The target was a head-tail connector protein from Halomonas, or possibly a single domain of it.

Its sequence: MLDLEIIKQQCRIEPDESDEDQLLETYSNAARRYVENYTDRSLFETPEAALLSGAESPLVLDDDITTAMLVYIAYRFEDRQGEKPLPPAVNEILWPYRRLGV

The starting binder, an antibody Fv: VH: EVQLQQSGAELVKPGASVKLSCTASGFTFTDYFMHWVKQRPEQGLEWIGRINPEFGATKYDPKFQGKATITADTSSNSAYLQLSSLTSEDTAVYYCSRESDFDFLNYWGQGTLVTVSA VL: DIQMTQSPSSLSASLGGKVTITCKASQDIISLLAWYQHKPGKGPRLLIHYASILQPGIPSRFSGSGSGRDYSFSISNLEPEDIATYYCLQSASGETFGGGTKLEIK

Predicted complex (target, then binder):
Amino acid sequence: MLDLEIIKQQCRIEPDESDEDQLLETYSNAARRYVENYTDRSLFETPEAALLSGAESPLVLDDDITTAMLVYIAYRFEDRQGEKPLPPAVNEILWPYRRLGV
Amino acid sequence: EVQLQQSGAELVKPGASVKLSCTASGFTFTDYFMHWVKQRPEQGLEWIGRINPEFGATKYDPKFQGKATITADTSSNSAYLQLSSLTSEDTAVYYCSRESDFDFLNYWGQGTLVTVSA
Amino acid sequence: DIQMTQSPSSLSASLGGKVTITCKASQDIISLLAWYQHKPGKGPRLLIHYASILQPGIPSRFSGSGSGRDYSFSISNLEPEDIATYYCLQSASGETFGGGTKLEIK
Repeated sequence: MLDLEIIKQQCRIEPDESDEDQLLETYSNAARRYVENYTDRSLFETPEAALLSGAESPLVLDDDITTAMLVYIAYRFEDRQGEKPLPPAVNEILWPYRRLGV
Repeated sequence: EVQLQQSGAELVKPGASVKLSCTASGFTFTDYFMHWVKQRPEQGLEWIGRINPEFGATKYDPKFQGKATITADTSSNSAYLQLSSLTSEDTAVYYCSRESDFDFLNYWGQGTLVTVSA
Repeated sequence: DIQMTQSPSSLSASLGGKVTITCKASQDIISLLAWYQHKPGKGPRLLIHYASILQPGIPSRFSGSGSGRDYSFSISNLEPEDIATYYCLQSASGETFGGGTKLEIK
């Protein structure tokens, strides 16, 4: 969903360094799941994909959601065992995107 | 410390309903999904569903649609599992569980035994 | 709905040995898979999350690997405390447990 290059920029990894690529992809997948669970909405990369899905309350990736996901990924990358709580900024960004009225 | 205190064992008749409780402490109740899991004797674990206590939103395994109803009460920091139209197949231990910060089930209650007997 | 096929359903091994348990998903679960230990009278204990990451306090003789649809879990240097039933859990879409593997040590 997110390009690996922007993930590496967030994590301060050189673009040609590939040692952590699989782990970063796993964290990217976890970030998408977190957004979908927190908002109770299905997340899509484009408005076209959202329309074709038939989802009731689709969510289209934008700069805010991207920022929340990158914060999530960078946090997981630095604290792999989860010894510290998730940064509050993740939920603060996602709060307005929640599926209301359910 | 995170604690999930479940209600006591239930002995119920077929066709009745039962409501199990799970009271949380040691964390902000509305920040985490609460899950319910069924464990039948000599059988495996089955995920029933979850609730987001902040919004009341639920998701169920299709096998439990119409059987289980999950609710939460933020004033008492409690999640509930209601099982309807009980049969012998509903005899099981039922666990509540809270997700970790990594979205995996890491904190568990002690379980509640429900016995359905004619 | 995602189906999880866990193999074997039971397993017997010697102290100090090694065992491997597998889970196969009906579709790609993108490494959103956990492994649990379950002993009678207690709630399940999370051992591994994201397919391969050990929980804090879990001995390194436990390990996990895999991607896509195919995942495996191993215990090396088996100890008596490892007698339990082990489960995988997918979290990519809803939650689905594997059927479990009952481990006995002879």

The site lay across helices bearing N29, R33, N37, Y38, R76 and W95, and a loop running from D79 to P85. Binder residues are marked heavy or light and numbered sequentially along each chain; unmarked residues belong to the target. Every structure and outcome here was computed, and none came from an assay. Each variant was built on the incumbent, the best design up to that point, and compared with it.

The first variant was heavy N52T + light I30D, and the predicted verdict was stabilizing for binding. Light D30, in CDR-L1, kept the isoleucine's packing against N29 and added a backbone hydrogen bond, while heavy T52 gave up a faint contact with Y38. An acid plausibly suited this arginine-rich helix, though neither edit was tested alone. The pair was carried forward.

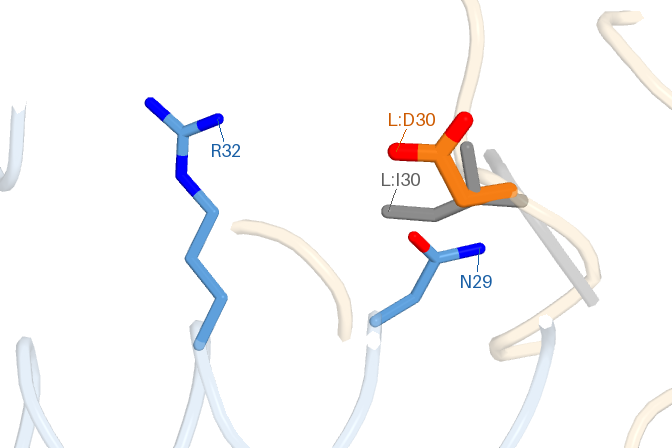
Light I30D beside N29 and R32, with the old side chain gray, the new one orange and target residues blue. Here and below, any dashes link polar atoms that lie close in one sampled model; the text follows the consensus of the predictions, so the two can differ.

The heavy D103T + light S91V variant was expected to bind less tightly than the incumbent. Threonine, in CDR-H3, still hydrogen-bonded to Y72 but could not keep the aspartate's salt bridge to R33. Valine preserved the serine's contacts, so the lost charge seemed the likelier cause.

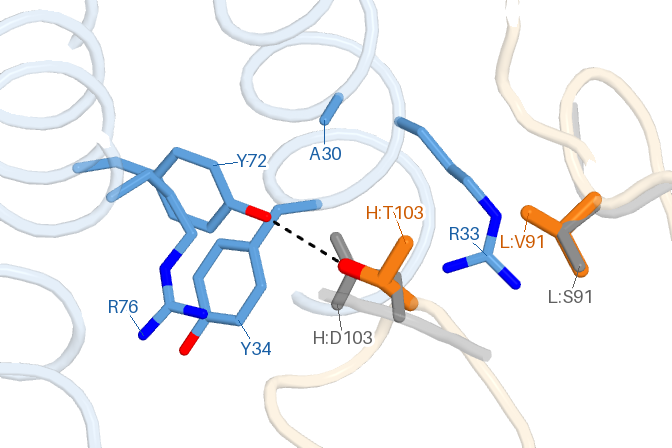
Heavy D103T + light S91V among A30, R33, Y34, Y72 and R76.

With heavy F33V + heavy E54T + light P56E, predicted affinity sank far below the incumbent's. No reliable binding arrangement emerged, leaving no new contacts to inspect. Previously, heavy F33 in CDR-H1 had rested on Y34 and N37, light P56 had lain against Q81, and heavy E54 had grazed Y38.

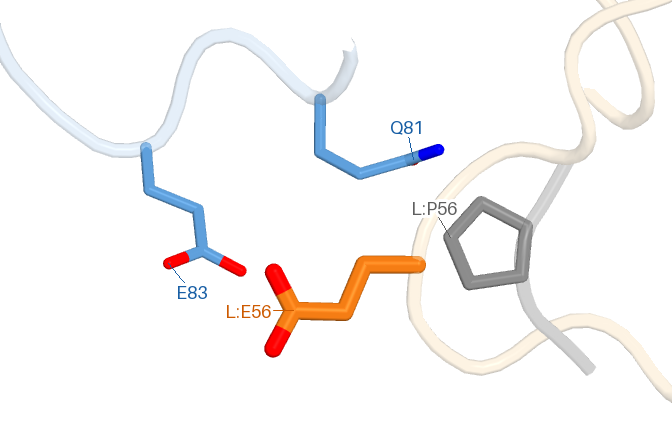
Light P56E near Q81 and E83.

As for heavy D31E + heavy F33Y + heavy F55L, the binder ended up far worse in the prediction, again without a dependable pose. Heavy D31 had only brushed P85, but the phenylalanines had covered Y34, N37, Y38, W95 and R98. Even tyrosine's extra hydroxyl might have been unwelcome, though that remained a guess.

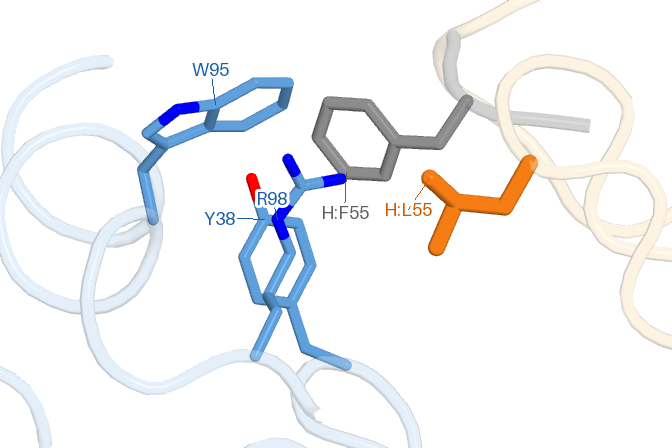
Heavy F55L beside Y38, W95 and R98.

For heavy F33Y + heavy R50T + heavy D101L, the computed verdict was strongly destabilizing. The model could not place the binder with confidence. Heavy F33 and heavy R50 had both met N37, the arginine through a hydrogen bond that a short threonine would struggle to reach, and heavy D101 had made a backbone hydrogen bond with R76.

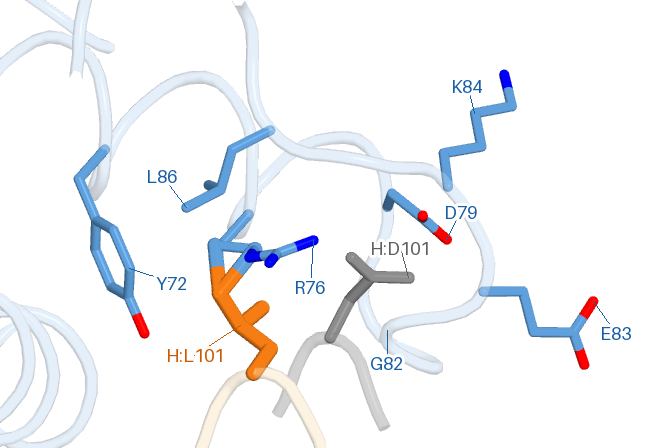
Heavy D101L near R76, G82 and K84.

The heavy F55L + heavy D103F + light E95N variant was predicted to bind much less tightly. Its position on the target was uncertain. Besides replacing the ring against W95, it removed the acids at heavy 103 and light 95, both salt-bridged to R33, and so may have left that buried charge poorly compensated.

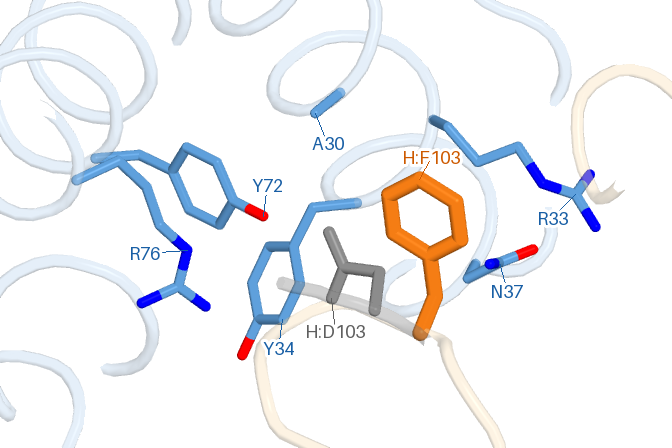
Heavy D103F near R33, Y34 and Y72.

With heavy F55M + heavy F102Q + light D30M, affinity probably stayed level. Heavy Q102 kept the ring's packing on R76 and G82 and added hydrogen bonds to R76 and the D79 backbone. Heavy M55 retained only R98, and light M30 met N29 as before. Gains and losses may have cancelled, and the incumbent stayed.

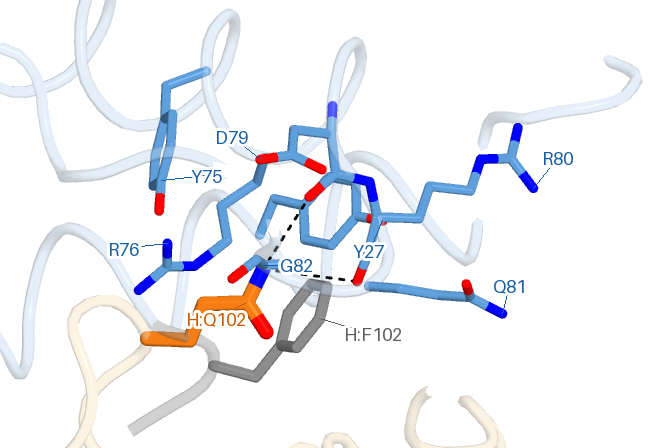
Heavy F102Q beside R76 and the loop from D79 to G82.

As for heavy F55N + light D30I + light S91G, modelled binding ended up worse. The asparagine, in CDR-H2, left Y38 and W95 and scarcely reached R98. Light I30 lost the backbone hydrogen bond to N29, and light G91 had no side chain to lay against R33. All three gave something up, so none could be singled out.

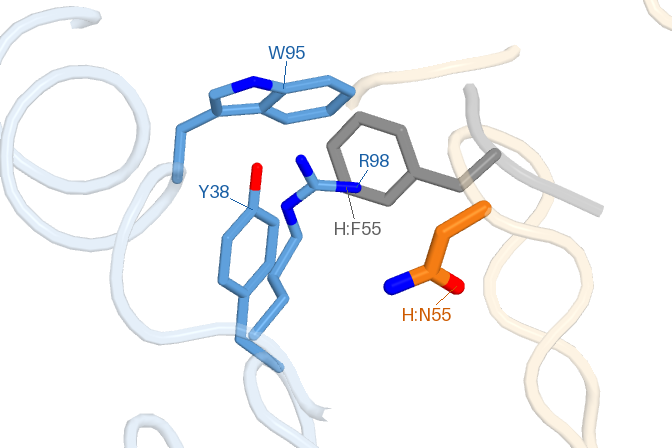
Heavy F55N near Y38, W95 and R98.

Next came heavy Y32D + light A92W + light E95W, computed to be destabilizing. The CDR-L3 tryptophans found new surface, light W92 on N29 and R32 and light W95 on N37, while heavy D32 lost a marginal loop contact. But R33 lost its salt bridges to light E95 and heavy E99, and the added bulk apparently did not make up the difference.

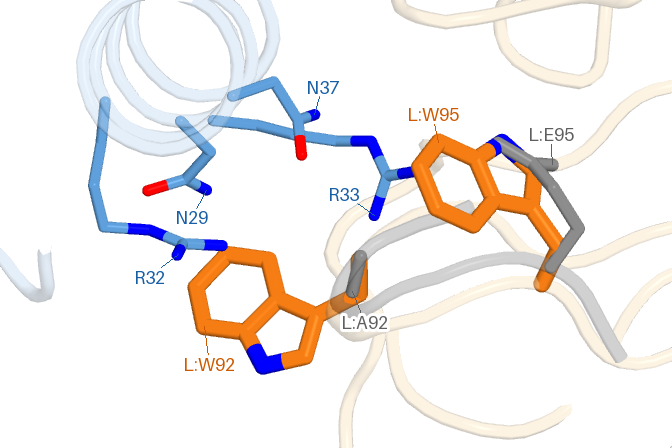
Light A92W + light E95W along N29, R32, R33 and N37.

The heavy F33L + heavy R50K + heavy Y107F variant was expected to bind far less tightly. No trustworthy pose was found. Heavy Y107 had hardly met E83, so suspicion fell on the residues around N37: leucine lacks a flat aromatic face, and lysine lacks arginine's hydrogen-bonding geometry.

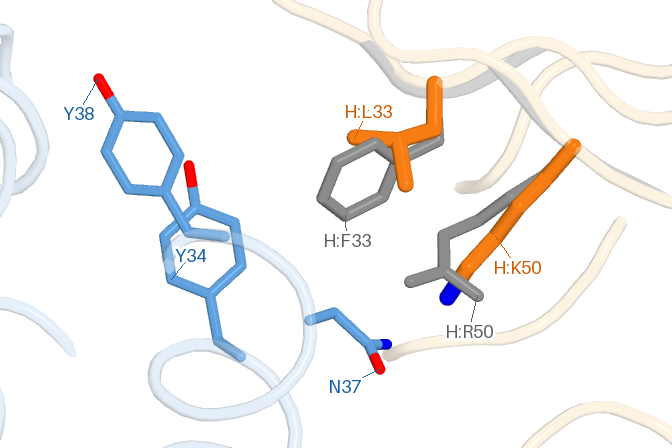
Heavy F33L + heavy R50K, laid onto the earlier design's pose, near Y34, N37 and Y38.

With heavy D31E + heavy F55N + heavy D101N, affinity probably rose above the incumbent's. Heavy N101 kept the backbone hydrogen bond with R76, and now packed against G82 and K84 and hydrogen-bonded to their backbones. An amide can donate to backbone carbonyls, which a charged aspartate cannot. Heavy E31 still only skimmed P85, and heavy N55 shed packing, making heavy 101 the likeliest source of the gain. This became the incumbent.

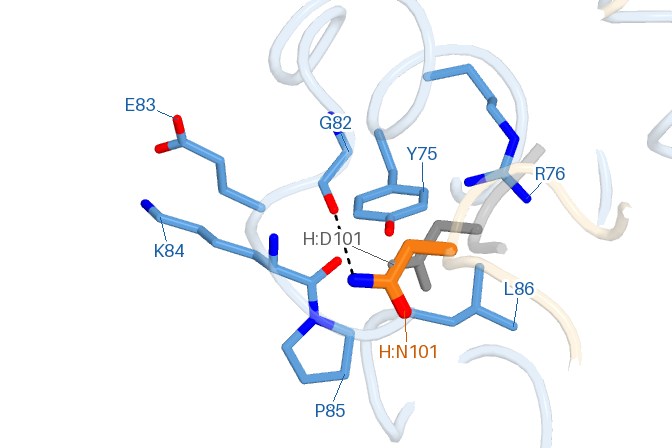
Heavy D101N beside R76, G82 and K84.

As for heavy A57G + heavy L105I, predicted binding ended up better. Neither position touched the target steadily, before or after. Elsewhere, light S91 gained a hydrogen bond to R33 and heavy E99 lost its salt bridge there. The loops may have settled differently, but the contacts did not explain the result. Both edits were kept.

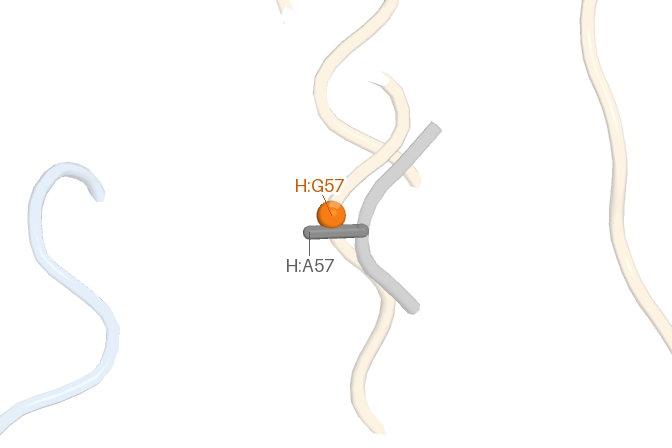
Heavy A57G, with no target residue close enough to draw.

For heavy F102I + light D30I, the modelled verdict was destabilizing. The ring had been lying across R76, R80, Q81 and G82, which the shorter, branched isoleucine only grazed. Light D30 had by now formed a salt bridge with R32, and that went too. Either loss could have mattered.

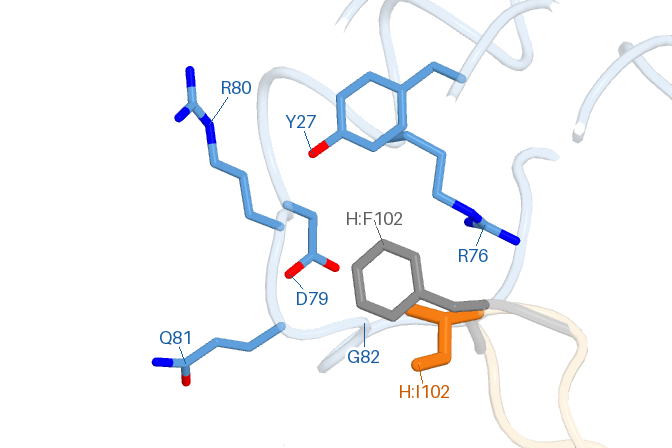
Heavy F102I near R76, R80, Q81 and G82.

The heavy F33M + heavy F104Q + light D30H variant was predicted to bind less tightly. Methionine held on to N37 but lost Y34 and Y38, suggesting that those tyrosines preferred a phenyl ring. Heavy Q104 gave up the packing on R33, and light H30 the salt bridge to R32.

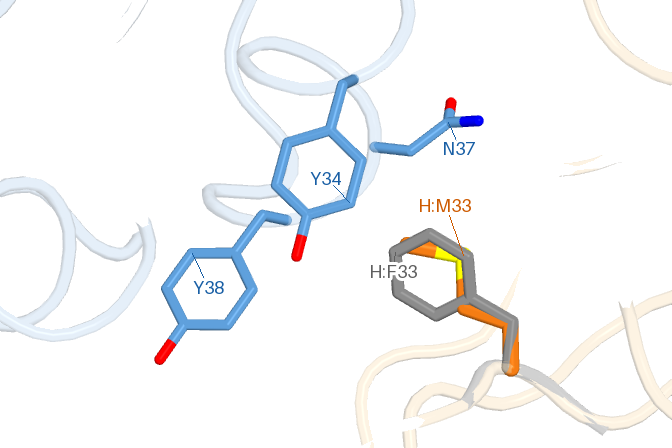
Heavy F33M near Y34, N37 and Y38.

With heavy F33H + heavy D103L + light S91Y, computed affinity fell far below the incumbent's. Heavy H33 and light Y91 made no lasting contact. Heavy L103 packed on A30, R33 and Y34, but surrendered hydrogen bonds to R33 and Y72 and a salt bridge the aspartate had formed with R76. Hydrophobic packing seemed a poor substitute in so polar a pocket.

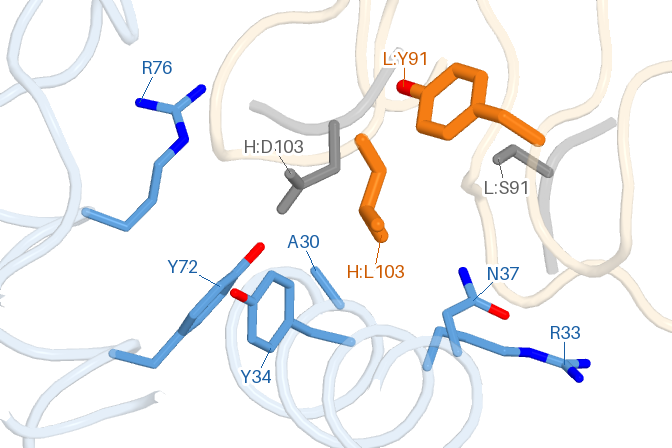
Heavy D103L + light S91Y around R33, Y72 and R76.

As for heavy N101D + light D30Y + light A92S, predicted binding ended up about where it had been. Heavy D101 let go of G82 and K84, and light Y30 lost the R32 salt bridge. However, light S92 began hydrogen-bonding to R32, and heavy E99 regained R33, perhaps offsetting those losses. The incumbent remained.

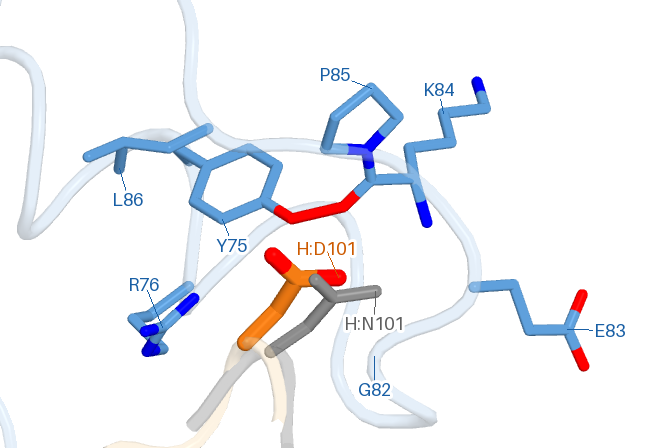
Heavy N101D beside R76, G82 and K84.

For heavy F104Y + light S31D + light A92I, the predicted verdict was strongly destabilizing. Light D31 traded a faint touch on T26 for a hydrogen bond to Q22, and light I92 stayed peripheral. Heavy Y104 no longer packed on R33, and light S91 lost a hydrogen bond there. Disturbing R33 was a plausible cause, though it hardly explained so large a drop.

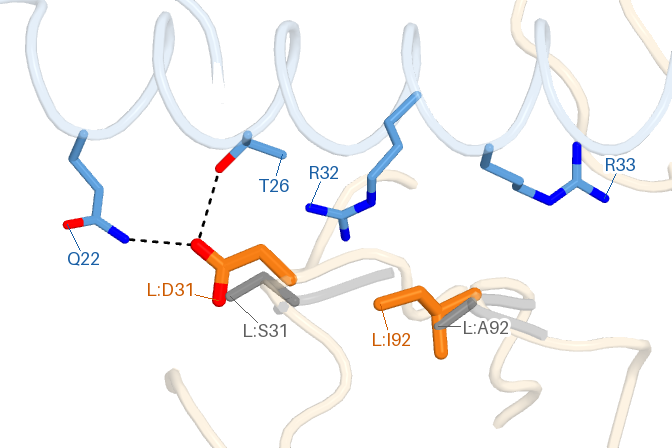
Light S31D + light A92I near Q22, T26, R32 and R33.

The best design overall therefore combined heavy D31E + N52T + F55N + A57G + D101N + L105I with light I30D. It was predicted to bind far better than the start, with a confidently modelled interface.

Its sequence: VH: EVQLQQSGAELVKPGASVKLSCTASGFTFTEYFMHWVKQRPEQGLEWIGRITPENGGTKYDPKFQGKATITADTSSNSAYLQLSSLTSEDTAVYYCSRESNFDFINYWGQGTLVTVSA VL: DIQMTQSPSSLSASLGGKVTITCKASQDIDSLLAWYQHKPGKGPRLLIHYASILQPGIPSRFSGSGSGRDYSFSISNLEPEDIATYYCLQSASGETFGGGTKLEIK

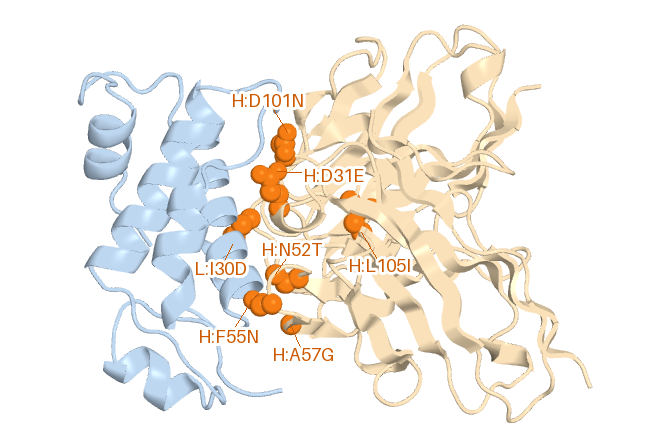
The whole final complex, with the target pale blue, the binder pale orange and side chains that differ from the start as orange spheres.

So what did this target want? Edits always came in groups, so these preferences are inferences. Around R33, Y72 and R76, the predictions favored an aspartate at heavy 103, a phenylalanine at heavy 104 and a small serine at light 91. At Y34, N37 and Y38, they favored heavy F33 alongside heavy R50; every variant replacing either fared worse, even with a close relative.

Along the target's loop, they favored an amide at heavy 101 and a side chain at heavy 102 long enough to pack there, phenylalanine or perhaps glutamine. Aspartate suited light 30 beside R32, though methionine and tyrosine appeared in level variants, and heavy 55 did not need its ring. Light L32 and light Y50 lay against the helix around A30 and were never varied. Above all, the predictions argued against altering heavy F33, or trading the acids at heavy 103 and light 95 for uncharged or bulky side chains.